# Substitutions in a minibinder against CcmA

The target is CcmA from Rhodobacterales, an integral membrane protein involved in cell shape determination.

Target sequence: MSIFAKQNEAKKPKTLEVIDDDPSGKPSRPPLPGETPAPERDRRQKSVIQSDLVITGNLTTTGILEFCGQITGDLSADTLFVTEDGRINGKVSTKHITVSGTLTGNLVAEDATFKSKSATKADIQCERVSVEAGAMIDGHMTCRPKRSTQD

Starting minibinder sequence: SSYKEYFRKFLDEFKKKFPNWDWNPPGYVEDDYLPVSFNDIPFDDDDDFELEVYLSASKGYMRMIVTVGDKKYVFPFRKLQ

Every structure and binding outcome described here comes from computational prediction, not from measurement.

## Trial 1: E50K

In terms of binding the target, E50K is predicted to leave the binder about level with the starting sequence, which remains the working design. The substitution reverses a charge on the binder's first strand, but neither version can be placed reliably on the target.

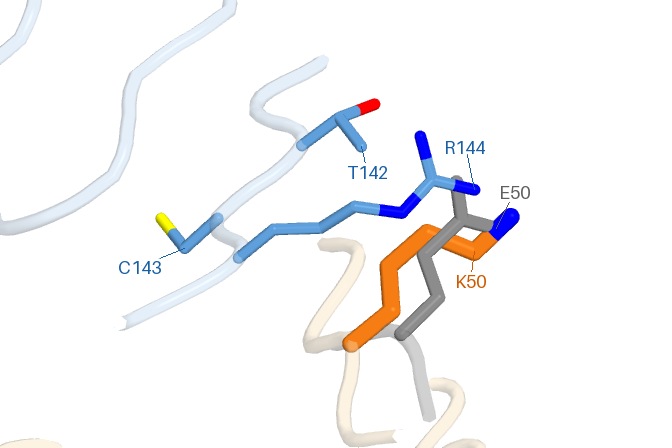
E50K is shown with the old side chain in gray, the new one in orange, and target T142, C143 and R144 in blue. The close-ups each come from a single predicted structure, whose polar contacts are dashed; a bond that most other predictions lack is treated as absent in the text.

## Trial 2: Y6V

Y6V gives a binder predicted to be looser than the working design. A small branched residue replaces an aromatic one in the binder's first helix. Valine generally suits helices poorly, which may contribute, although the pose is too uncertain to identify lost contacts.

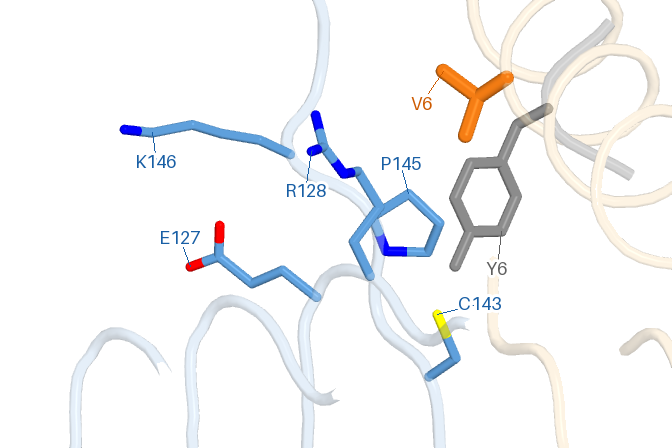
Y6V is shown with target E127, C143 and P145.

## Trial 3: L51K

The complex with the L51K variant is predicted to be less tight than that with the working design. No dependable pose emerges, but the result suggests that this strand position prefers a hydrophobic side chain to a charge.

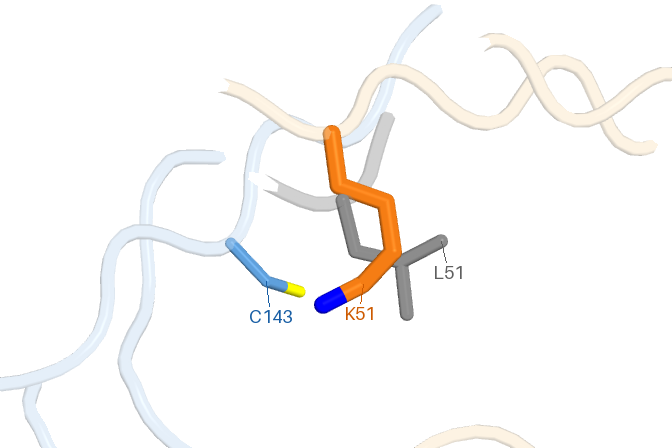
L51K is shown with target C143.

## Trial 4: Y3W/Y54S

Predicted binding after Y3W/Y54S is weaker. The binder gains a larger ring on its helix and loses one from its strand. With its placement unresolved, neither change can be singled out.

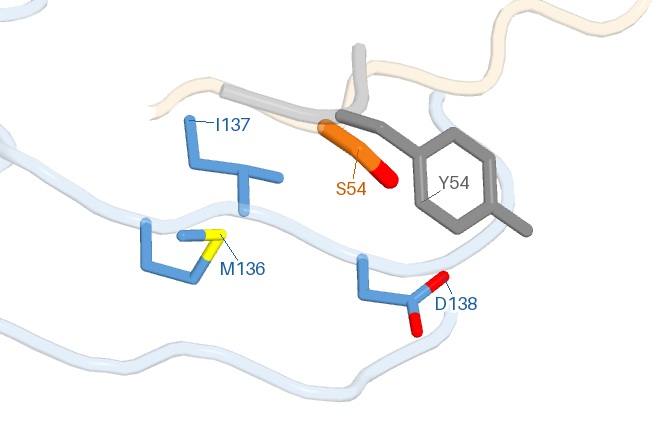
Y54S is shown with target M136, I137 and D138, the old binder overlaid on the new pose.

## Trial 5: Y3F/L51T

For target binding, Y3F/L51T is expected to make the binder inferior to the working design. Contacts remain undefined. As in trial 3, binder position 51 becomes more polar, but losing the Y3 hydroxyl may also matter.

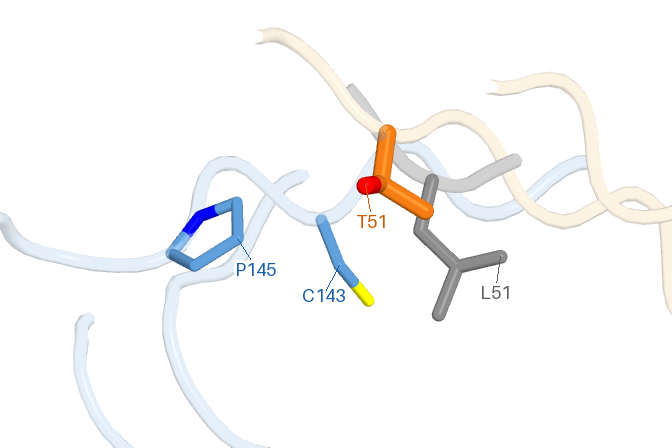
L51T is shown with target C143 and P145.

## Trial 6: F10W/L55F

F10W/L55F yields a binder modelled as looser than the working design. Both substitutions enlarge hydrophobic side chains and could cause crowding, though there is no trustworthy pose in which to check this.

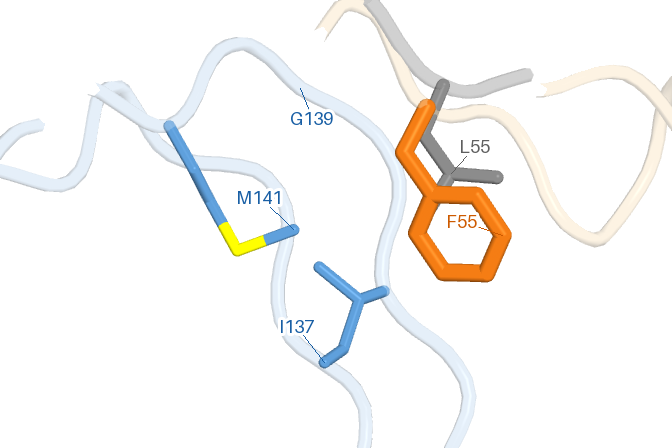
L55F is shown with target I137, G139 and M141, the old binder overlaid on the new pose.

## Trial 7: D47E/S56D

The D47E/S56D complex is predicted to be about as tight as that of the working design. Lengthening an acidic loop residue and adding a negative charge to the strand leave the binder's placement uncertain.

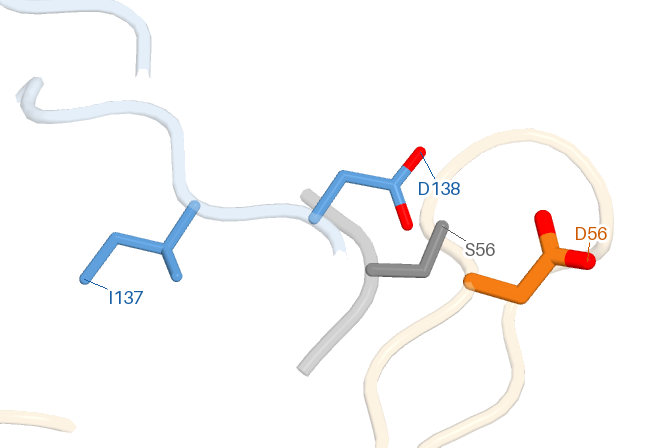
S56D is shown with target I137 and D138.

## Trial 8: Y6W

Computed binding after Y6W is about the same. Binder position 6 appears to accept another aromatic residue more readily than valine, although the pose is still unsettled. The starting sequence remains the working design.

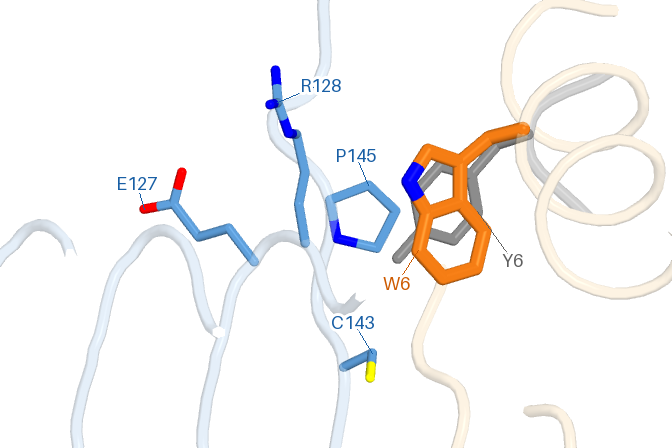
Y6W is shown with target E127, C143 and P145.

## Trial 9: Y6Q/K17A

In terms of predicted binding, Y6Q/K17A makes the binder far superior to the working design. The complex now has a well-defined pose, with binder Q6 resting against target P145 and binder A17 against target V131.

A small nonpolar alanine plausibly suits the hydrophobic valine better than a long, charged lysine does. The two substitutions arrive together, however, so their contributions cannot be separated. Both enter the working design.

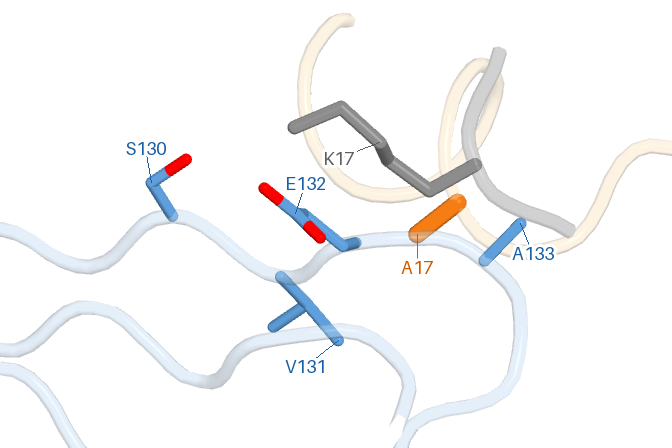
K17A is shown with target S130, V131, E132 and A133.

## Trial 10: E13N

E13N produces a binder predicted to be far tighter than the working design. Binder E13, on the helix, forms a hydrogen bond with target S130. N13 instead lies against S130 and hydrogen-bonds to the backbone of target V131.

The asparagine amide can both donate and accept hydrogen bonds, whereas a glutamate carboxylate only accepts them. This shorter, neutral side chain probably fits the target strand's backbone better. E13N is carried forward.

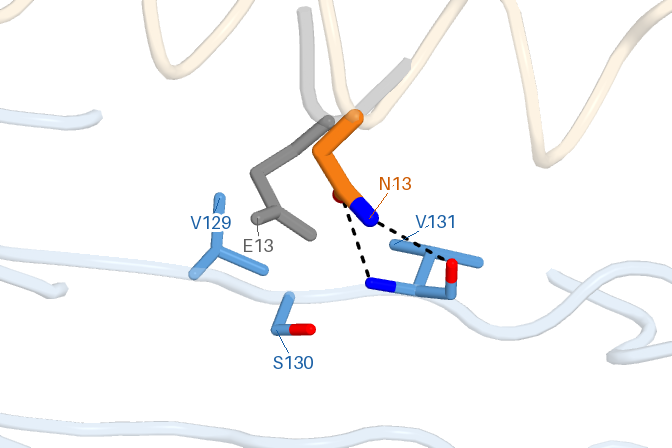
E13N is shown with target V129, S130 and V131.

## Trial 11: Q6R/F49L

The Q6R/F49L complex is modelled as far less tight than that of the working design. Binder Q6 touches target P145 and hydrogen-bonds to the backbone of target K146; R6 exchanges both contacts for a bond to the target S148 backbone. Binder F49 also sits against P145, which L49 only grazes.

Elsewhere, binder N13 loses its contacts with target S130 and V131, and binder F14 leaves target M141. New contacts from binder Y3 to target P145 and from the binder D47 backbone to target R147 apparently fail to compensate. The pattern suggests a shifted helix, and the pair is dropped.

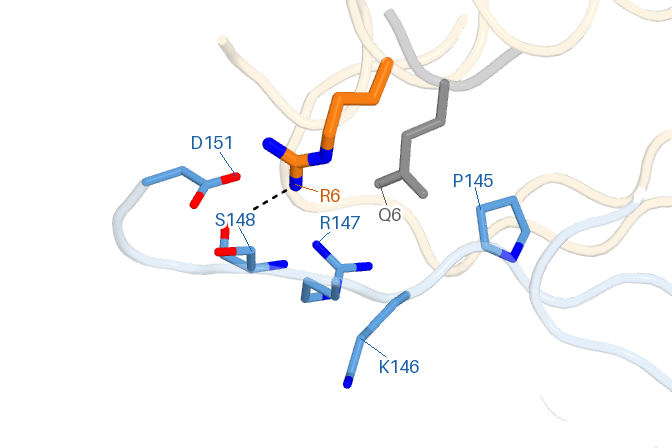
Q6R is shown with target P145, K146 and S148.

## Trial 12: S56F/A57T

Predicted binding after S56F/A57T is essentially unchanged. Binder F56 gives up the serine's hydrogen bond to target D138 and lies against D138 and G139 instead. Binder T57 keeps the alanine's contacts with target M136, I137 and D138, adding packing against I137 and another hydrogen bond to its backbone. These gains may offset the lost polar contact, and neither substitution is retained.

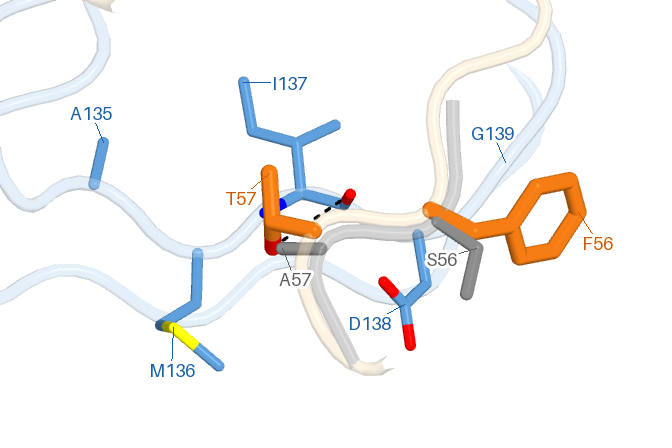
S56F/A57T is shown with target M136, I137, D138 and G139.

## Trial 13: S37G/F49L

For target binding, S37G/F49L is expected to leave the binder on par with the working design. Binder loop position 37 makes no persistent target contact as either residue. L49 here preserves the phenylalanine's packing against target P145, while binder Y3 and F14 gain contacts with target P145 and V129, respectively.

Leucine's acceptance here points toward Q6R as the liability in trial 11, although neither trial isolates it. The working design is unchanged.

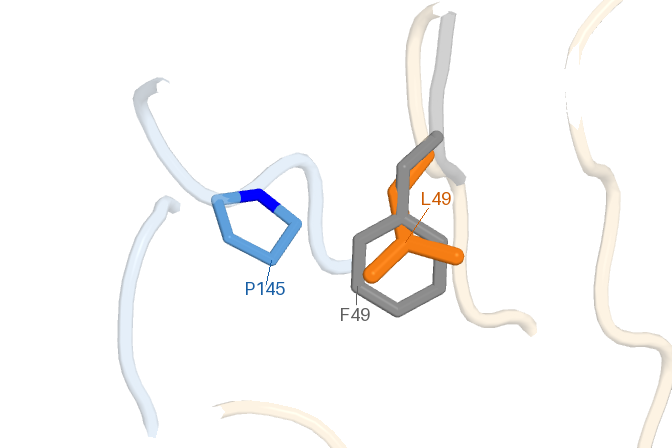
F49L is shown with target P145.

## Trial 14: Y3F/N13E

Y3F/N13E gives a binder predicted to be far looser than the working design. Binder F3 keeps the tyrosine's contact with target R147 and adds one with P145. Binder E13 regains its hydrogen bond to target S130 but lacks the asparagine's packing there and its bond to the target V131 backbone.

Because N13E reverses the large gain isolated in trial 10, it is the likelier cause. Both substitutions are discarded.

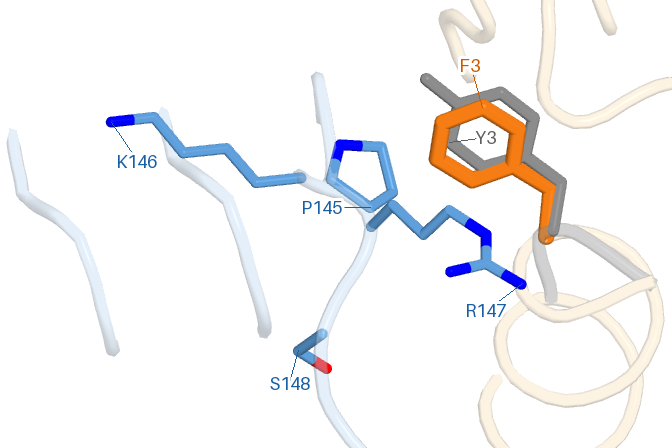
Y3F is shown with target P145, K146, R147 and S148.

## Trial 15: Q6Y/L51I

The Q6Y/L51I complex is predicted to be tighter than that of the working design. The restored binder Y6 stays against target P145 and hydrogen-bonds to the target backbone at E127, where glutamine bonds at K146. Binder I51 keeps the leucine's main-chain hydrogen bond with target C143. Binder Y3 and F10 gain packing against target P145 and C143, respectively, while binder E50 loses its contact with target T142.

Aromatic rings pack well against proline, and isoleucine favors strands, so either substitution could contribute. Both are kept. Tyrosine's return also suggests that K17A matters more than Y6Q in trial 9.

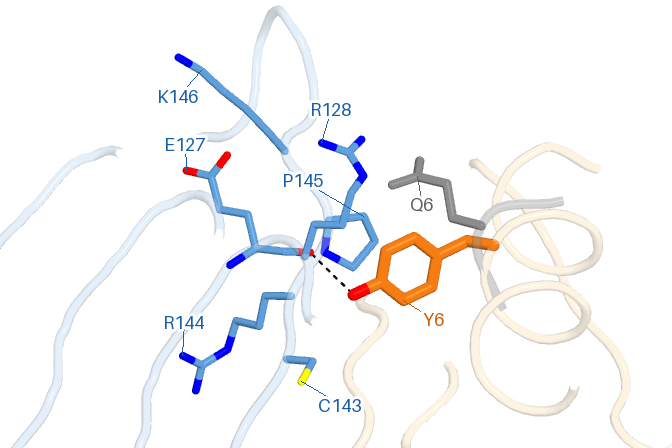
Q6Y is shown with target E127, C143, P145 and K146.

## Trial 16: Y6F/D45E

Computed binding after Y6F/D45E is about the same. Lacking the hydroxyl, binder F6 loses the bond to target E127 but lies against target C143 as well as P145. Binder E45 just brushes target R147, whereas D45 has no lasting contact, and binder A57 loses its packing against target M136. The ring at position 6 thus seems more important than its hydroxyl. Neither substitution is adopted.

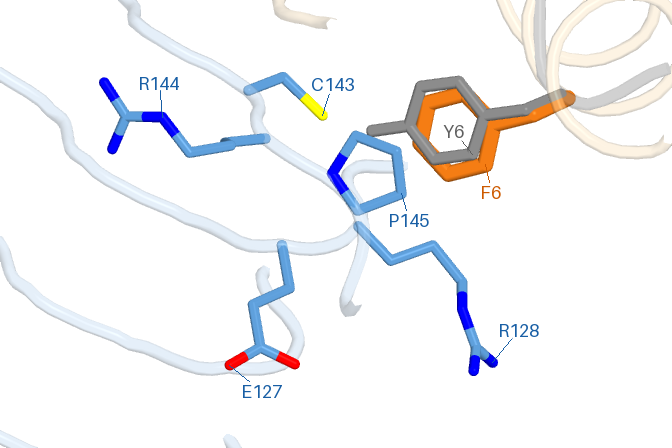
Y6F is shown with target E127, C143 and P145.

## Final design and target preferences

The best design in the series is that of trial 15, which differs from the start by E13N/K17A/L51I. It has a confidently modelled interface and is predicted to bind far better than the starting sequence.

Final sequence: SSYKEYFRKFLDNFKKAFPNWDWNPPGYVEDDYLPVSFNDIPFDDDDDFEIEVYLSASKGYMRMIVTVGDKKYVFPFRKLQ

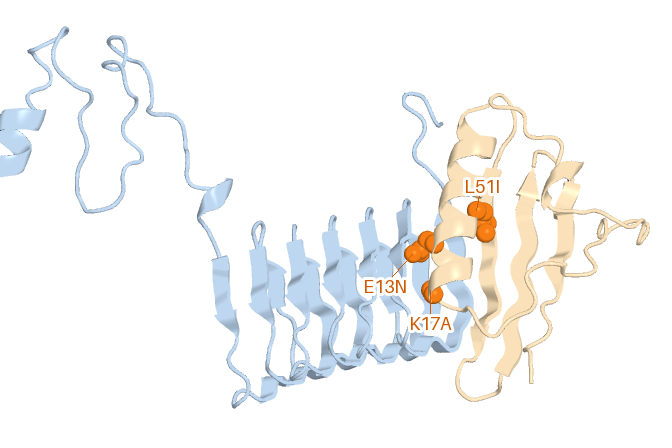
The final complex is shown with the target in pale blue, the binder in pale orange, and side chains that differ from the start as orange spheres.

The predictions favor a binder that pairs a strand with the target's own, through main-chain hydrogen bonds from binder I51, V53, L55 and A57 to target C143, M141, G139 and I137, respectively. Polar side chains line this pairing: binder E50 forms a salt bridge with target R144, binder E52 and Y54 bond to target H140, and binder S56 and S58 bond to target D138.

On the binder helix, the best-supported preference is asparagine over glutamate at position 13, followed by alanine at 17. Binder F10, F14 and F18 together cover the hydrophobic target residues V129, V131, M141 and C143. Binder Y3, Y6 and F49 gather around target P145, where phenylalanine at 6 and leucine at 49 also appear acceptable.

The predictions disfavor glutamate at binder position 13, valine at 6 and lysine at 51. Paired substitutions argue less firmly against lysine at 17, arginine at 6, threonine at 51, serine at 54 and added bulk at 10 and 55.